The target is an AB hydrolase-1 domain-containing protein from Dikarya.

Target sequence: MAADTASLLEHLSQDENRSHLLAHGFVLVGHSMGAKVALGAVASLPAGLRRQLQGLVLVAPAPPGALDLPAEMKEQQKAAYASDESVRWTVENVLASPENLDDEDMRLVVRDSLSGSQLAKEAWPTYGMREDISGRVREALASMGSAGLCVRIIVGELDVVEPKERVDAEVRCFLEECGIPVVLRVAAGVKHLVPLECPEVIYQEVSIF

Starting minibinder sequence: MLTKLLDLFKQNFKSGTLVVIIDDNGVPVFLYKDEETGKFLEIFNPDEDDDDDDDDDGKVYRFKNGDDEDEITVR

Predicted complex (target, then binder):
């Protein structure tokens, strides 16, 4: 996943017919697990491409280190996607503030959560969550120096999946210890599903680059 | 889950900077606004349904294999 993103960027940069797509550099945006994937992609990029990164926007990010949740909580995460009812309940009570979702949002997220992605959803609490990429990320960011990368973090005020205090301690502080300027923005009234609940805050942060 | 966000970019984003959005399954979407035509190019994983709509301004062009070159045409 992180390697797929990095490989696609390398392909675009080397293809004379498509290298113009990178003429103004690029911005990476990652949501939840996708934020950890985005950090992994930065670590996998060749230095020349890494220097073309204009900005990094991390939305309700999973941390770059390993998460080791109690076994009961891991089983609860897996069970949340076992049925239509459990998915809807989880979205309405854990993942999102329902007042931020319209009926179409709800229908799509429930359908997508059930659509045969069960193994992928189980893979995160089993493998992806436990992967520690912090060393590789730290090394890659250190090689960039003060070269102007700015990171923007968005976290929902009410997010219980990636709580703002943990995001601050395990993502913002980690990046600042790597020498990277970070701005963390808390989205009022928003839980975990920022791209559905408040997509405008993501658009705003990307637009500054 | 990214539909609303992608619509915001298609309606409002004016920069020629490539934007890569990675969803909570780790799947990237690449967005690029062609400065000459004003049309958006989207690049998806080859296993995705590939068209984003019937509008010439918003046609999706699949990148079927990350290692293989595909021609990208904007109309």

All structures and binding changes here are computed predictions rather than experimental observations.

## Trial 1

In the starting binder, the initial baseline, N12 packs on target Y203, while I22 touches target T5, G34, V37 and A38 and pairs its backbone with V29 and H31. What do N12G and I22P do?

Result: The variant is predicted to bind worse. G12 keeps a backbone hydrogen bond to Y203 but loses the packing. P22 loses the strand pairing, probably in part because proline has no amide hydrogen to donate.

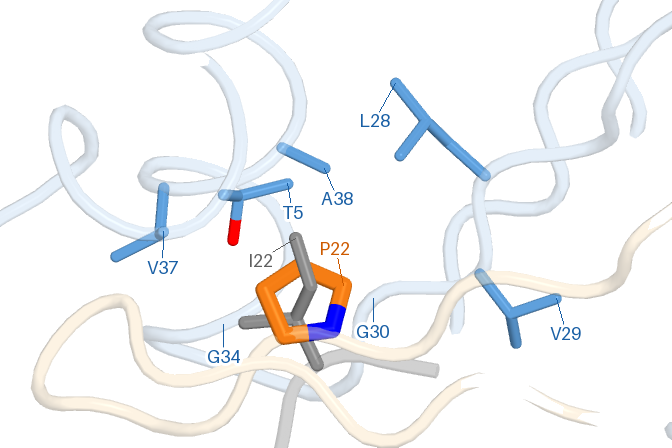
I22P near target V29, V37 and A38, with the old side chain gray, the new one orange and target residues blue. Throughout, dashed lines are the polar contacts of just the one model drawn; only those that persist from model to model count as bonds in the text.

## Trial 2

Binder loop residue T17 rests on target F26, and D52 has no steady partner. How do T17K and D52E fare?

Result: Predicted binding is essentially unchanged. K17 leaves F26 for target H24, Q54 and F209, hydrogen-bonding to the F209 backbone, perhaps an even exchange. E52 stays out of contact.

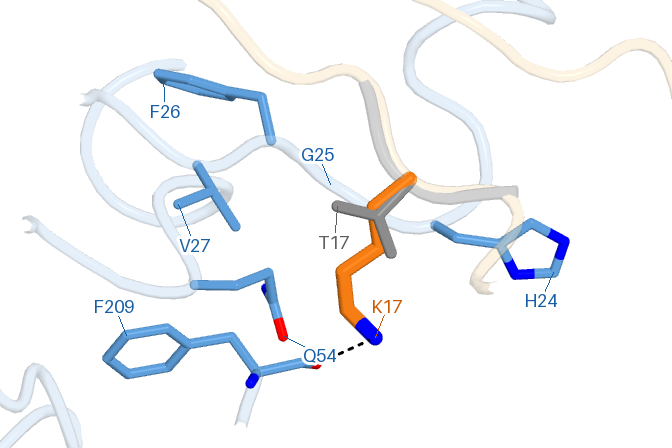
T17K near target H24, F26, Q54 and F209.

## Trial 3

The binder's F13 packs on target Y203 and hydrogen-bonds to it through its backbone, while E35 only grazes target H24. What follows from F13Y with E35L?

Result: The pair is expected to enhance affinity and becomes the baseline. Y13 preserves the Y203 contacts, L35 has no lasting partner, and binder T17 now touches H24. These small changes do not explain the gain or show which substitution supplies it.

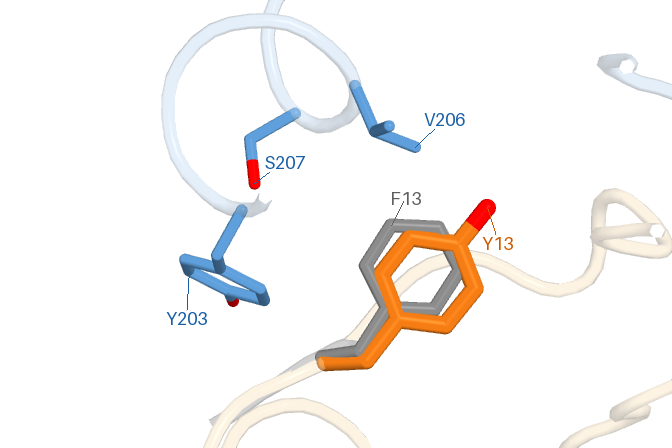
F13Y beside target Y203, V206 and S207.

## Trial 4

Binder T17 now contacts target H24 and F26, and I21, in the first strand, lies against target V29. What happens with T17K and I21L?

Result: The variant matches the baseline in silico. K17 again reaches Q54 and F209. L21 in the binder keeps the V29 contact, suggesting that either aliphatic shape fits.

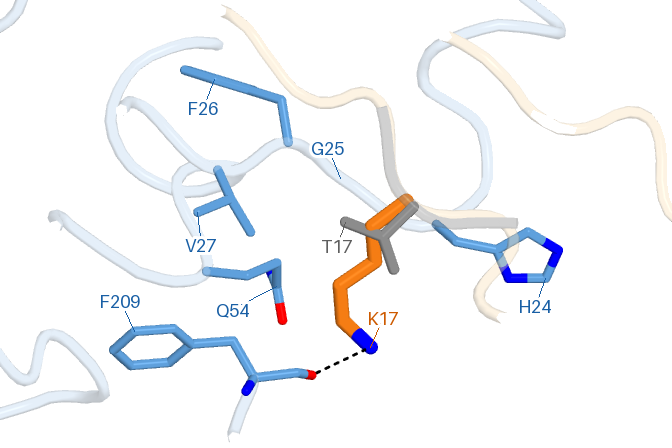
T17K among target H24, F26, Q54 and F209.

## Trial 5

Binder G16 only brushes target H24, and I21 packs on target V29. What is the effect of G16N with I21F?

Result: No real change in affinity is predicted. N16 hydrogen-bonds to H24 and F21 still meets V29, but binder Y13 loses its hydrogen bond to target Y203, among other shifts. Gains and losses may cancel.

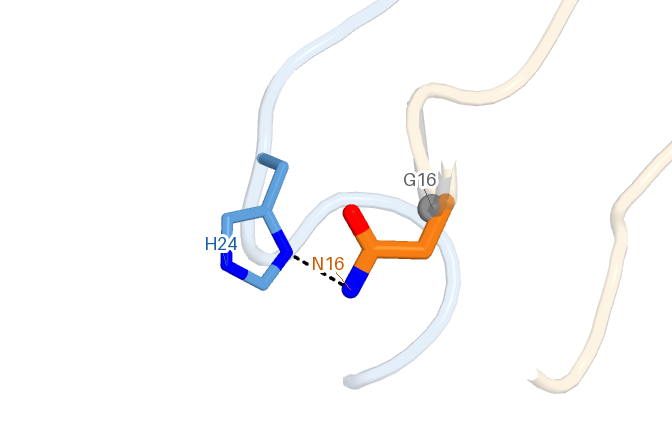
G16N next to target H24.

## Trial 6

F9, in the binder's first helix, packs on target Y203 and V206, while binder Y61 touches target L8. How do F9L and Y61L compare with the baseline?

Result: They perform about equally in silico. Both leucines keep the old partners, so aromatic rings appear dispensable here. Binder Y13 moves from Y203 to target V206 and S207.

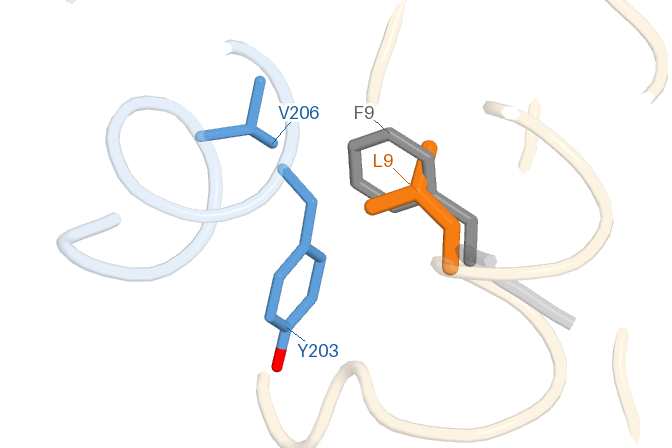
F9L against target Y203 and V206.

## Trial 7

Binder M1 touches target H31, L193 and L196 and hydrogen-bonds through its backbone to D112. Binder F30 covers target T5, L8, L9 and L12. What do M1W and F30L bring?

Result: The variant is predicted to bind far more weakly. W1 gains target P195 but loses L193 and D112, and L30 retains only L8. Backbone bonds from binder I22 and D23 to target H31 and G34 also vanish. A bulky terminus, reduced helix coverage or both could be responsible.

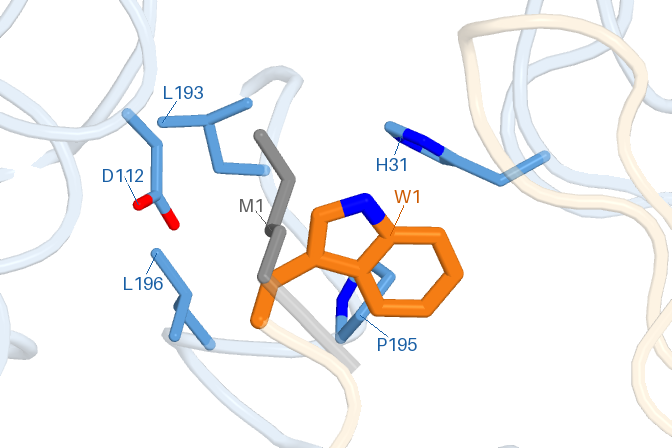
M1W near target H31, D112, L193 and L196.

## Trial 8

Binder D52 has no stable contact, while F63, in the fourth strand, packs on target L12 and R18. What comes of D52E and F63P?

Result: Expected affinity stays about level. Neither new residue holds a contact, and the binder shifts position, losing its L41 contact with target L21 and its K59 salt bridge to target D4. The contacts do not explain why this is tolerated.

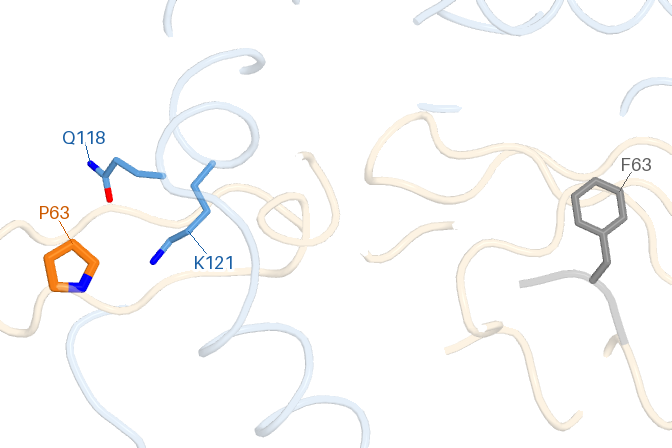
F63P with target Q118 and K121, the old binder laid onto the new pose.

## Trial 9

Binder V20 pairs its backbone with target V27 and V29 and packs on L28, while F63 touches target L12 and R18. How do V20I and F63L fare?

Result: This design is predicted to bind more tightly and becomes the baseline. I20 keeps the pairing and adds target L9 and F26, while L63 retains only R18. Fuller hydrophobic packing by isoleucine is a plausible cause, although neither substitution is tested alone.

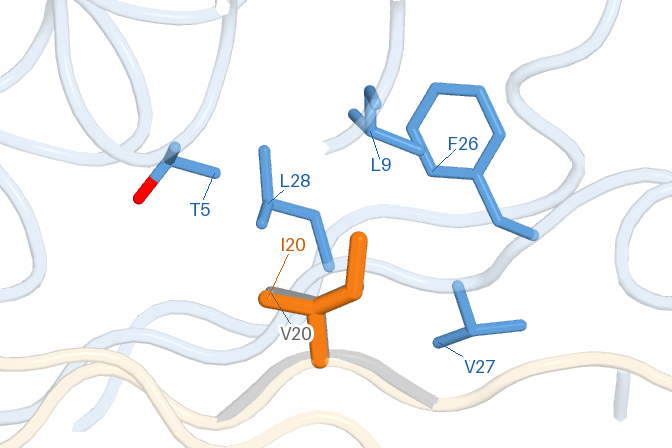
V20I among target L9, F26, V27 and L28.

## Trial 10

In the binder's first helix, L5 packs on target P199, I202 and Y203. In its third strand, L41 meets target L21. What do L5Q and L41V do?

Result: They are expected to reduce affinity sharply. Q5 merely skims target P195, and V41 no longer reaches the target. Polar glutamine probably suits the hydrophobic patch poorly, and the shorter valine may add to the cost.

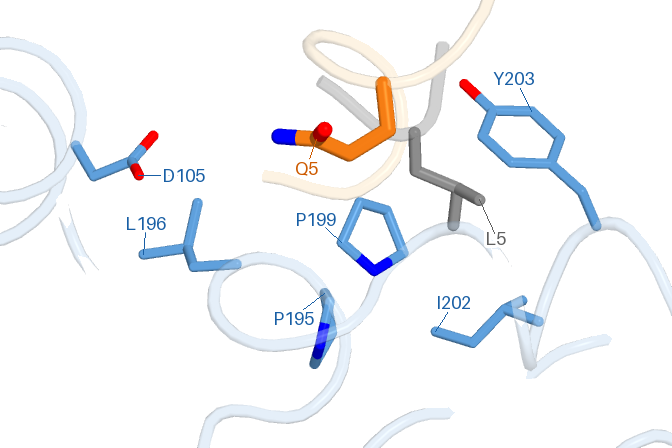
L5Q near target P195, P199, I202 and Y203.

## Trial 11

Binder L18 packs on target L22 and F26, and F30 covers target T5, L8, L9 and L12. What happens with L18F and F30Y?

Result: Predicted binding holds roughly steady. F18 adds target L9, L12 and L21, while Y30 gives up L9 and L12 and hydrogen-bonds to T5. One ring seems to take over surface that the other vacates.

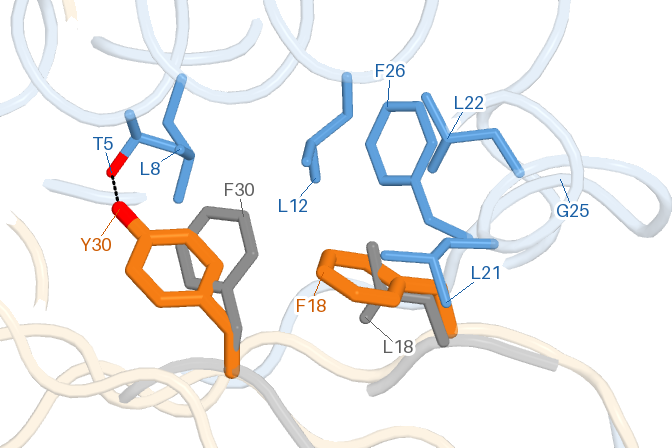
L18F and F30Y near target T5, L8, L12, L21 and F26.

## Trial 12

Binder L2 touches target P195, and T17 touches target H24 and F26. What is the effect of L2M with T17K?

Result: The variant is predicted to bind about as well as the baseline. M2 keeps P195, and K17 again bonds to the F209 backbone. Across its pairings, this lysine shows no evident advantage.

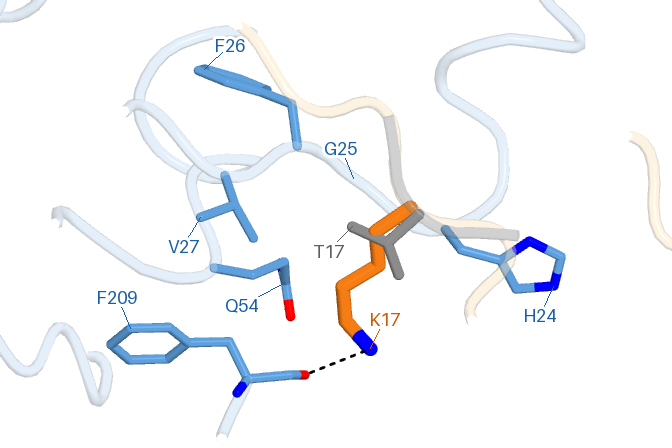
T17K beside target H24, Q54 and F209.

## Trial 13

Binder I20 packs on target L9, F26 and L28, and L41 on target L21. How do I20W and L41S fare?

Result: The pair underperforms badly in silico. W20 adds target T5, but binder F30 loses target T5 and L12, which suggests crowding. S41 makes no steady contact, so shortening this position may also contribute, as in trial 10.

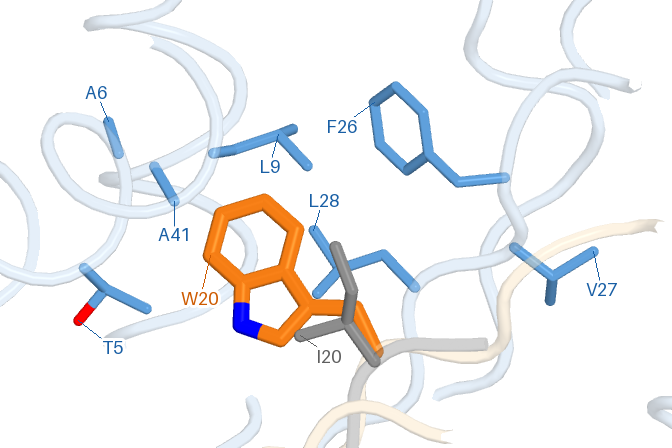
I20W among target T5, L9, F26 and L28.

## Trial 14

Binder T17 rests on target H24 and F26, and V19 packs on target V206. What follows from T17W and V19E?

Result: Weaker binding is predicted. W17 trades F26 for target Q54 and F209, E19 only grazes V27 and V206, and binder L5 and Y13 lose target Y203. A carboxylate is probably unwelcome among these valines, though the tryptophan may share the cost.

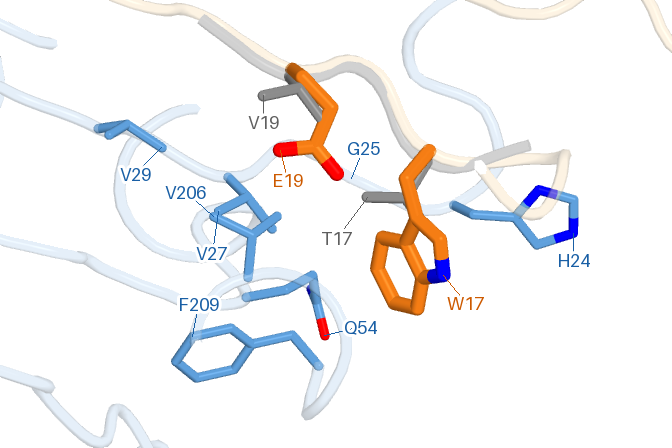
T17W and V19E near target H24, V27, V206 and F209.

## Trial 15

Binder V19 meets target V206, and L41 meets target L21. What do V19F and L41F do?

Result: The variant underperforms in silico. F19 adds target V27 and V29, and F41 keeps L21, but binder L5, I20 and I22 lose target P199, L9 and T5, respectively. The rings may push their neighbors out of place.

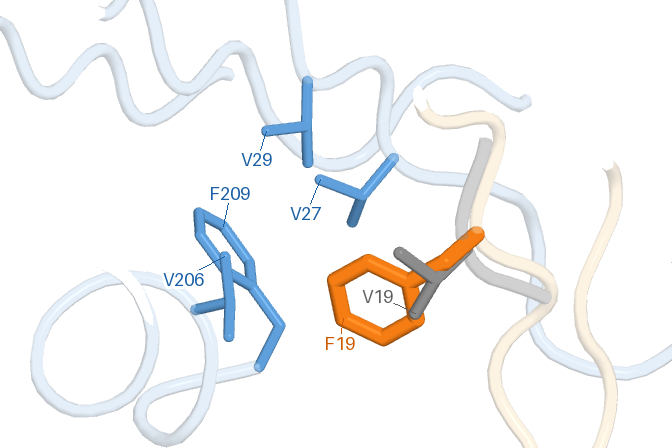
V19F against target V27, V29 and V206.

## Trial 16

Binder T17 contacts target H24 and F26, while P28, in the second strand, hardly reaches target T5. What comes of T17W with P28L?

Result: These substitutions are expected to reduce affinity. W17 again leaves F26, and L28 in the binder packs on T5 as binder I22 loses it. Lysine leaves F26 without apparent penalty, so tryptophan's bulk or the proline's removal is a likelier cause.

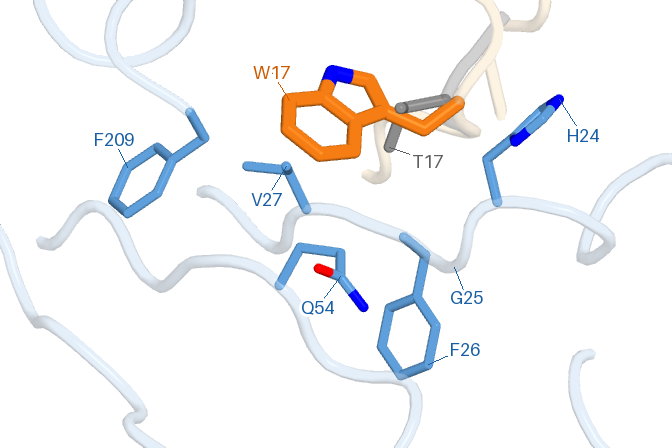
T17W near target H24, F26, Q54 and F209.

## Trial 17

Binder loop residue D24 packs on target H31, and strand residue I43 on target L12. How do D24E and I43M fare?

Result: The variant is predicted to bind more weakly. E24 only brushes target H31 through G34. M43 adds target L21, but binder I22 loses target T5 and L28, and L18 loses target L22. The longer side chains may unsettle the first strand.

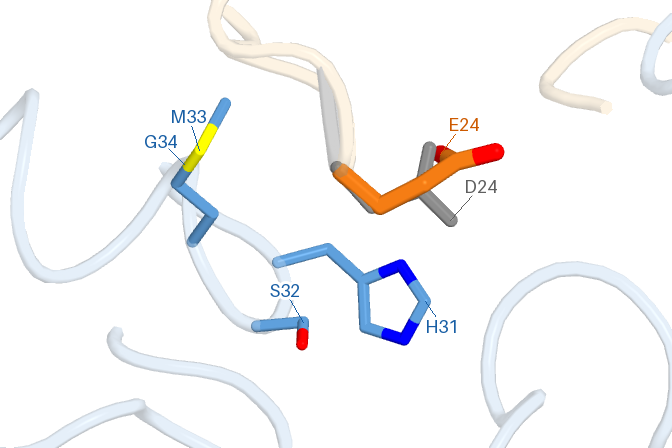
D24E beside target H31, S32, M33 and G34.

## What the predictions favor

The best design comes from trial 9 and carries F13Y, E35L, V20I and F63L.

Final sequence: MLTKLLDLFKQNYKSGTLVIIIDDNGVPVFLYKDLETGKFLEIFNPDEDDDDDDDDDGKVYRLKNGDDEDEITVR

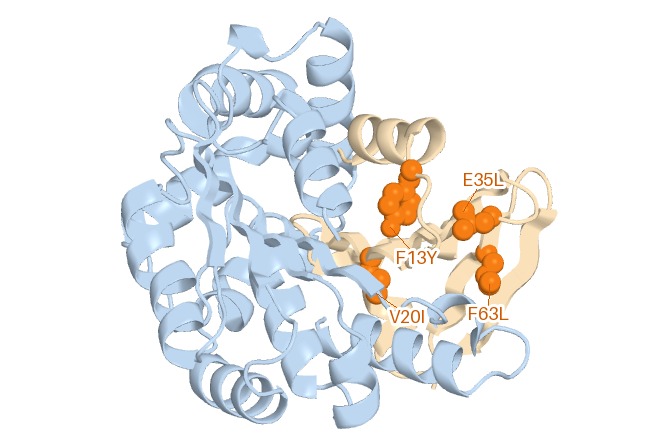
The final complex, with the target pale blue, the binder pale orange and side chains changed from the start as orange spheres.

The predictions favor a binder strand at positions 18–23 that pairs with the target backbone from G25 to G34. It carries moderately sized hydrophobic side chains: valine at 19 and isoleucine at 20 and 22, with more latitude at 18 and 21.

Along the target helix spanning P199 to V206, the favored binder offers leucines at 5 and 8, phenylalanine or leucine at 9, N12 and Y13. Nearby, binder M1 meets target L193 and L196, and K4 forms a salt bridge with target D105. An aromatic ring at binder position 30 and leucine at 41 cover the target's N-terminal helices.

Because substitutions come in pairs, individual cautions remain inferences. The modelled results argue against proline at binder position 22, polar or charged side chains at 5 and 19, small ones at 41, and tryptophan at 1, 17 or 20. Extra contacts seem to offer little when they displace existing packing.